A tryptophan on a β-strand is the landmark of this site on the DUF2199 domain-containing protein from Streptomyces, a surface that also takes in several loops and short helical stretches. The binder is a 64-residue minibinder with two helices.

Target sequence: MSIRRVSCPARIVFLDGEMAALDELEGGFTAEQALWCALEEGHTGLHHVIAQCVRGTETAPPWVMWARWPPGNEYGPGRELLRLDSCPAKFLAGAVSEQACSLPEGHVGRHDYEFGPPITEADVMPDWLLRRLDE

Starting binder: GSFWKEVLEMAKKRVEEIRKEVAKEVEKQLPPSASEKMRKMIYEIRARLRTRNFLHELRESLRQ

Predicted complex (target, then binder):
Amino acid sequence: MSIRRVSCPARIVFLDGEMAALDELEGGFTAEQALWCALEEGHTGLHHVIAQCVRGTETAPPWVMWARWPPGNEYGPGRELLRLDSCPAKFLAGAVSEQACSLPEGHVGRHDYEFGPPITEADVMPDWLLRRLDE
Amino acid sequence: GSFWKEVLEMAKKRVEEIRKEVAKEVEKQLPPSASEKMRKMIYEIRARLRTRNFLHELRESLRQ
């Protein structure tokens, strides 16, 4: 496994009961049944992904529901659906182009604005080819 | 060489399409009165989610 600017390839597939819980959240968006971990590829510990976004009101800010699961538990059971505090890190803080980290506070690995797009050839090449190029 | 450049260009084009699709989904699912801050937050979260899904699916298909 090579460390690249991509997210962790661990997947979660929600059970029907979990989907119902996510879809029943008042103010929620359409939930996705299959998602990939949002943390940096190669991280340790539990996998995490935002499972649902809940829109805010005039009196309540918007929030997100996280799914947290152990390695190897793609199909459940025993996943957690929970609210987590947000990582406070920001790229270009105070600027018009400021980007907030969307990962949980205290997350392992780099902030999510540090990996993912833009896409390079390294992001789509297989590991065996990258190793040959780096001799 | 040129095969991976072609894959990269296809992936970039698909990511741009995903961004457009996400923008349409956000517009459809949020009321017209939704604040610009909320629109931006939801768009960014969903765009990152959809892009991540596509890139993992692409990597899986290339691994065979």
């Amino acid at each position: 496994m090579s460390i690249r600017r991509v997210s962790c390839p661990a997947r979660i597939v929600f059970l029907d009961g979990e989907m119902a819980a996510l879809d029943e959240l008042e103010g929620g968006f359409t939930a996705e049944q299959a998602l990939w971990c949002a943390l940096e590829e190669g991280h340790t510990g539990l996998h995490h992904v935002i499972a649902q976004c809940v829109r805010g009101t005039e009196t309540a800010p918007p929030w997100v529901m996280w799914a947290r699961w152990p390695p190897g538990n793609e199909y459940g059971p025993g996943r957690e659906l929970l609210r987590l505090d947000s990582c406070p890190a920001k790229f270009l803080a105070g600027a018009v182009s400021e980007q907030a980290c969307s990962l949980p506070e205290g997350h392992v690995g780099r902030h999510d604005y540090e990996f993912g797009p833009p896409i390079t050839e390294a992001d789509v090449m297989p590991d065996w080819l990258l190793r040959r190029l780096d001799e | 060489g040129s095969f991976w450049k072609e894959v990269l260009e296809m992936a970039k084009k698909r990511v741009e399409e995903i961004r457009k699709e996400v923008a349409k989904e956000v517009e459809k699912q949020l009321p017209p009165s939704a604040s610009e801050k909320m629109r931006k937050m939801i768009y960014e979260i969903r765009a990152r989610l959809r892009t991540r899904n596509f890139l993992h699916e692409l990597r899986e298909s290339l691994r065979q």

Nothing here is measured in a lab: the structures are predicted, and each effect is judged from the computed interface.

At the start, the binder's first helix runs from Trp4, beside target Val124, to Gln29, on target Phe29. Its second helix crosses the target's strands, including the landmark, Trp36.

In this binder, Q29K greatly boosts predicted binding. Like the glutamine, the lysine lies against target Phe29 and keeps a backbone hydrogen bond to target Arg55, but it adds a bond to the backbone of target Gly28. Binder Arg46 and Arg48 also gain bonds to the target backbone, at Thr30 and Ala100 respectively, so the benefit may be spread across both helices. Q29K is carried forward.

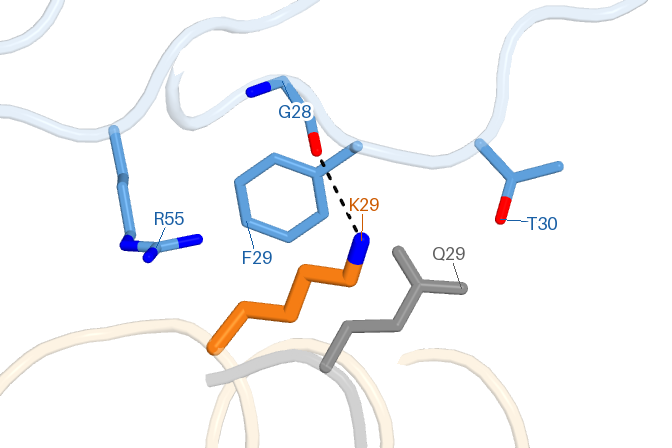
Q29K near target Gly28, Phe29, Thr30 and Arg55, with the old side chain gray, the new one orange and the target's residues blue. In every panel, a dashed line is a polar contact in that particular model; the text counts only contacts that most of the models share.

With A11W, predicted binding deteriorates versus the best design so far. This first-helix alanine only grazes target Val124, whereas tryptophan contacts target Val124 and Pro126 and hydrogen-bonds to the Val124 backbone. Those added contacts don't explain the decline, and the alanine stays.

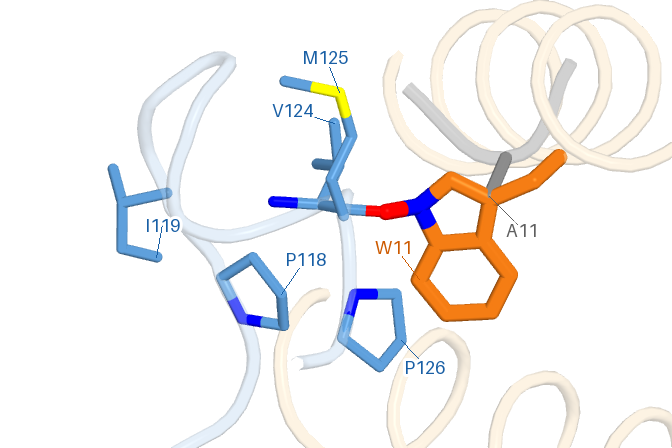
A11W beside target Ile119, Val124 and Pro126.

Next comes E25V, which badly hurts modelled binding. Glu25, on the binder's first helix, rests against target Phe29, and with valine there the binder cannot be placed reliably. A short, β-branched side chain may suit both the helix and this contact poorly.

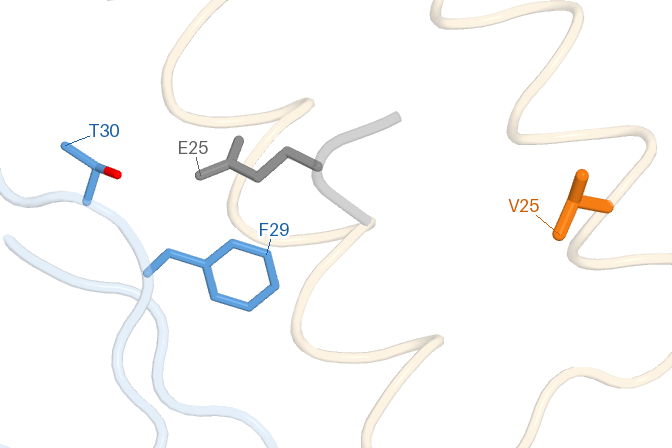
E25V overlaid on the earlier pose, with target Phe29 and Thr30.

Let's talk about R52L. It is predicted to weaken binding sharply. From the second helix, the arginine stretches across target Ser7, Trp36 and Ala38, while the leucine mutant finds no convincing docked position. Leucine probably lacks the reach and the flat, charged tip that suit an aromatic neighbour.

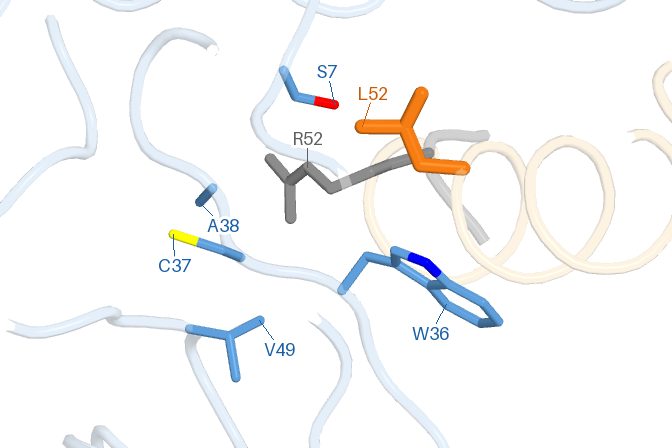
R52L among target Ser7, Trp36 and Ala38.

R50E renders the binder far less sticky toward the target in the prediction. This second-helix arginine only brushes target Glu32, yet the mutant has no dependable pose. Putting one acid near another plausibly turns a loose attraction into repulsion.

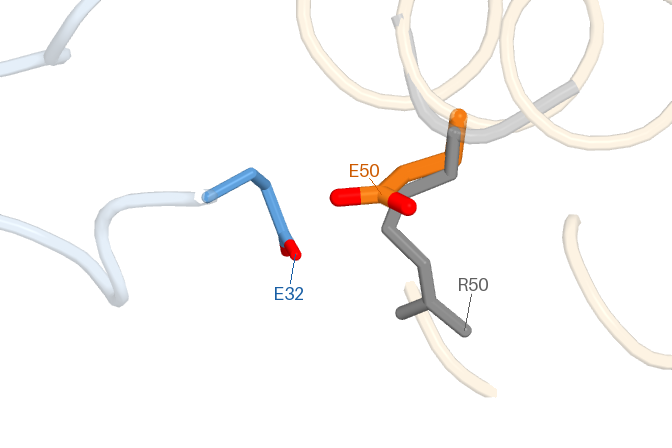
R50E superimposed on the earlier pose, next to target Glu32.

Between the best design so far and the N53E mutant, the better predicted binder is the former, by a wide margin. Binder Asn53 hydrogen-bonds to the backbone of target Ala34 and sits against Leu35 and Trp36 on the same strand. The mutant's placement is uncertain, but glutamate is longer, charged and unable to donate a side-chain hydrogen bond, any of which could spoil that fit.

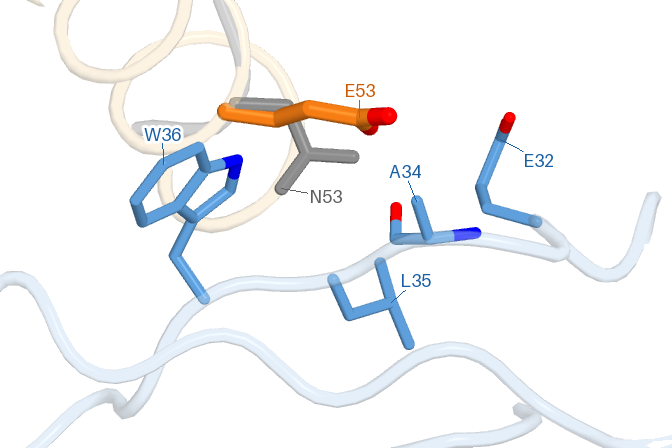
N53E placed on the earlier pose, with target Ala34, Leu35 and Trp36.

R48H greatly reduces computed binding. The second-helix arginine forms a salt bridge with target Asp112 and hydrogen-bonds to target Ser102 and the Ala100 backbone. Histidine keeps no consistent contact with the target, presumably because it is too short and mostly uncharged.

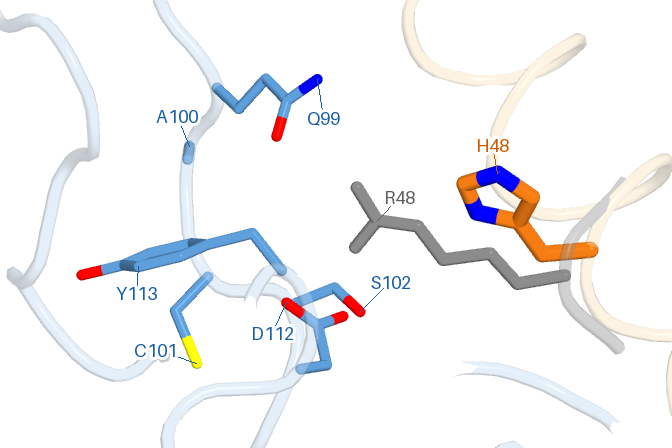
R48H facing target Ala100, Ser102 and Asp112.

With E25F, predicted binding falls far below that of the best design so far. An aromatic ring might seem a natural partner for target Phe29, where the glutamate lies, but no trustworthy complex emerges. Phenylalanine is not β-branched, so branching cannot be the whole story at this position.

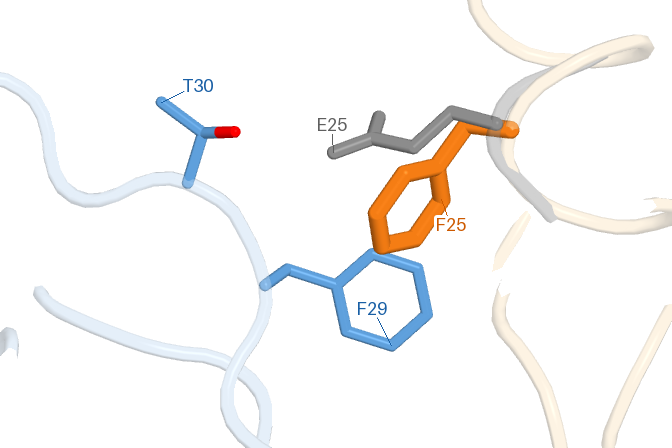
E25F overlaid on the earlier pose, beside target Phe29 and Thr30.

The next mutation is R59M, which severely hurts expected binding. In the best design so far, this arginine near the end of the second helix contacts target Asp123 and Val124 and forms a salt bridge with target Asp127. Methionine touches only target Pro126, and binder Arg48 loses its bond to target Ala100. This acidic stretch appears to favor a positive partner.

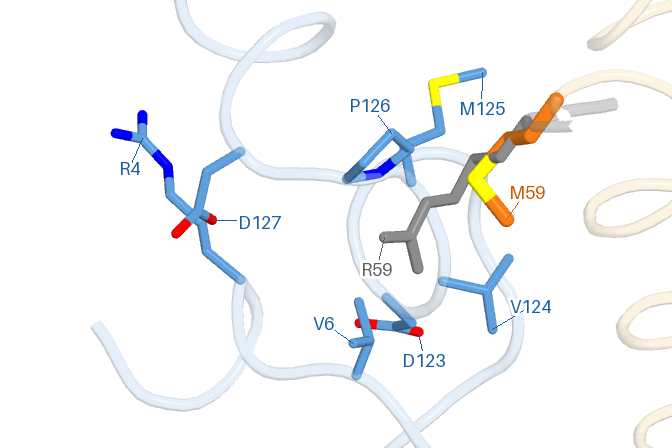
R59M near target Asp123, Val124, Pro126 and Asp127.

Consider E25W. It is modelled as much worse for binding. Tryptophan replaces the glutamate lying on target Phe29, and again the binder has no reliable placement. Hydrophobic residues of very different sizes all fare badly here, which suggests that the glutamate's polarity or charge matters.

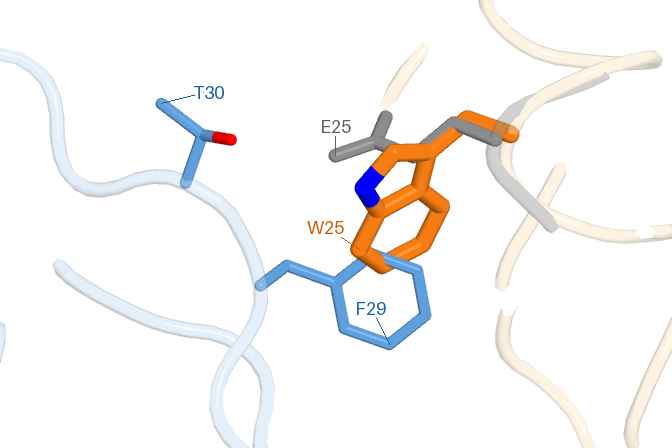
E25W set onto the earlier pose, with target Phe29 and Thr30.

L8R lowers the binder's predicted affinity. The first-helix leucine nestles against target Ile119, Thr120 and Glu121, of which arginine keeps only Glu121. The binder shifts, gaining some contacts elsewhere, but its Trp4 leaves target Leu129 and its Arg48 loses the bond to target Ala100. A compact nonpolar side chain seems to seat this end better, despite the nearby acid.

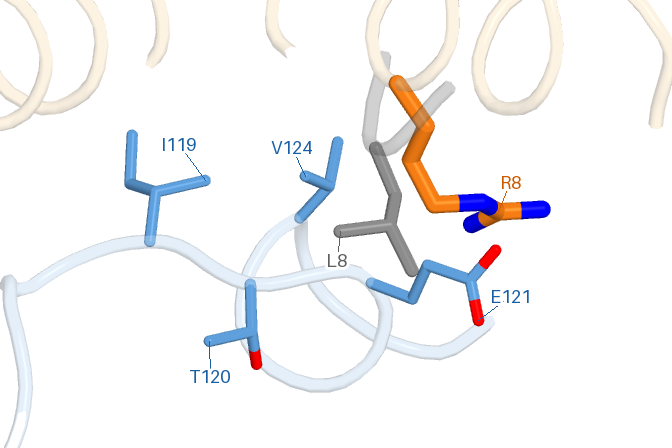
L8R against target Ile119, Thr120, Glu121 and Val124.

Set against the W4D mutant, the best design so far is much the better predicted binder. The tryptophan covers target Val124, Met125, Pro126 and Leu129, a hydrophobic patch where the small, charged aspartate makes no lasting contact. The pose moves, and distant binder Lys29 loses its bond to target Gly28, as though the tryptophan anchors the whole helix.

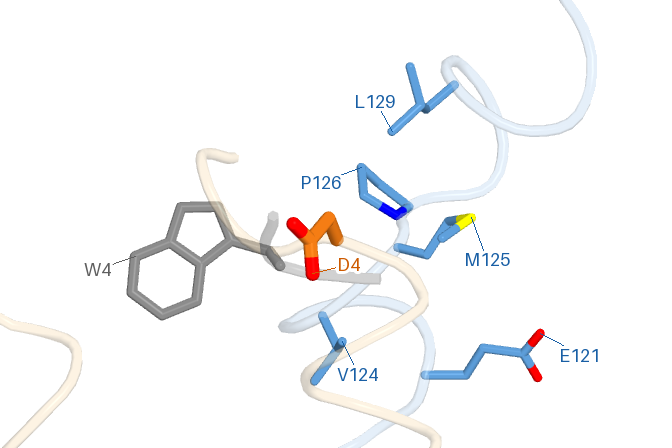
W4D beside target Val124, Met125, Pro126 and Leu129.

A11V cuts predicted binding steeply. Valine, like alanine, only skims target Val124, so the contacts offer no explanation. Both replacements at this position may crowd the binder's fold, and valine's poor fit to helices could be why it costs more than tryptophan.

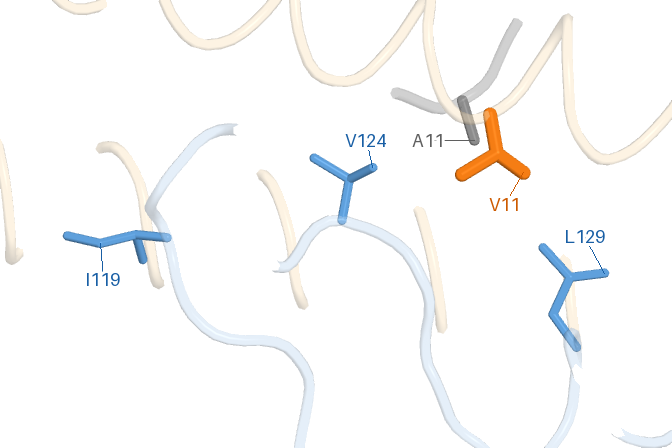
A11V near target Ile119, Val124 and Leu129.

With H56Y, computed binding deteriorates greatly. The second-helix histidine fits among target Val6, Pro9 and Trp36, hydrogen-bonding to target Ser7 and the Cys8 backbone. Tyrosine keeps Pro9 and Trp36 and bonds to the Ser7 backbone, but gives up Val6 and Cys8. Although the mutant gains contacts elsewhere, the smaller ring seems a better match for this loop.

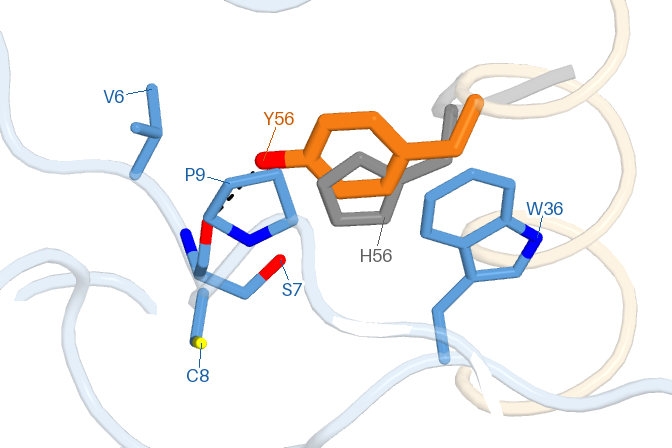
H56Y among target Val6, Ser7, Cys8, Pro9 and Trp36.

Then there is R48K, which helps predicted binding. Lysine preserves the arginine's salt bridge to target Asp112 and its bonds to target Ala100 and Ser102, and now also nestles against that serine. Elsewhere contacts are traded: binder Glu25 gains a bond to the backbone of target Thr30, for instance, while binder Lys29 loses its bond to target Gly28. Given the histidine result, the site appears to want a long, positive side chain, with lysine's smaller tip perhaps fitting more neatly. R48K is carried forward alongside Q29K.

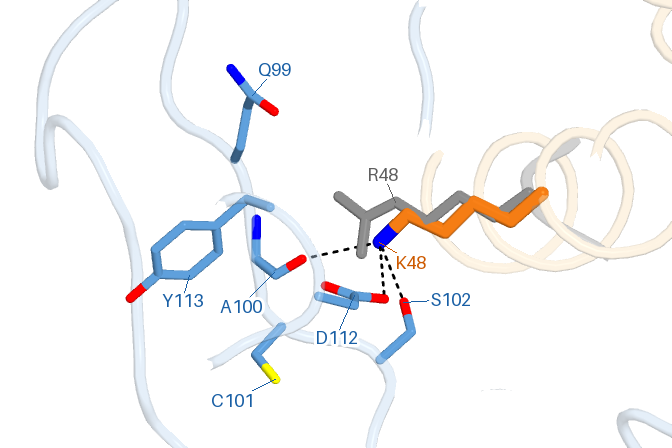
R48K facing target Ala100, Ser102 and Asp112.

Now take M38E. It leaves predicted binding about the same. Both side chains, early in the second helix, touch target Pro62, and glutamate adds a bond to the backbone of target Gly56. Nearby contacts rearrange, with binder Lys29 losing its backbone bond to target Arg55, so gains and losses may cancel. The methionine stays.

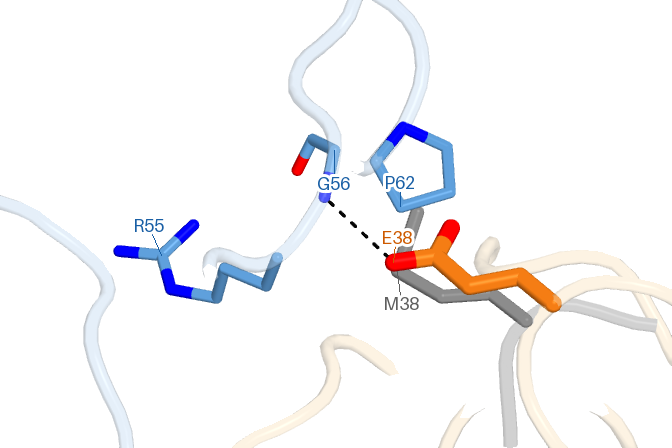
M38E near target Arg55, Gly56 and Pro62.

The best design overall carries Q29K and R48K. It is predicted to bind far better than the start, and its interface is modelled with confidence.

Final binder: GSFWKEVLEMAKKRVEEIRKEVAKEVEKKLPPSASEKMRKMIYEIRAKLRTRNFLHELRESLRQ

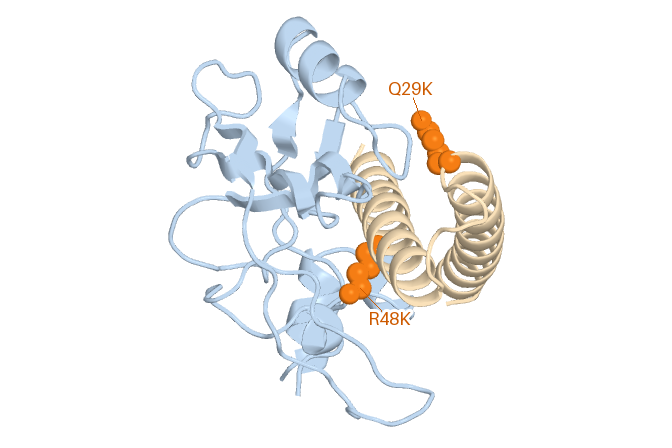
The whole final complex, with the target pale blue, the binder pale orange and the Q29K and R48K side chains as orange spheres.

The predictions favor a first helix with a hydrophobic beginning and a polar end. Binder Trp4 and Leu8 cover the target surface around Ile119 and Val124, position 11 does best as alanine, and binder Glu25 and Lys29 meet the target loop around Phe29. On the second helix, they favor Arg52, Asn53 and His56 around target Trp36, lysine at 48 for target Asp112, and arginines at 50 and 59 near the target's acidic residues. Binder position 38 accepts either methionine or glutamate.

The changes they disfavor in the binder are charge at 4 or 8, extra bulk at 11 or 56, hydrophobic residues at 25, 52 or 59, acids at 50 or 53, and a short, weakly charged side chain at 48.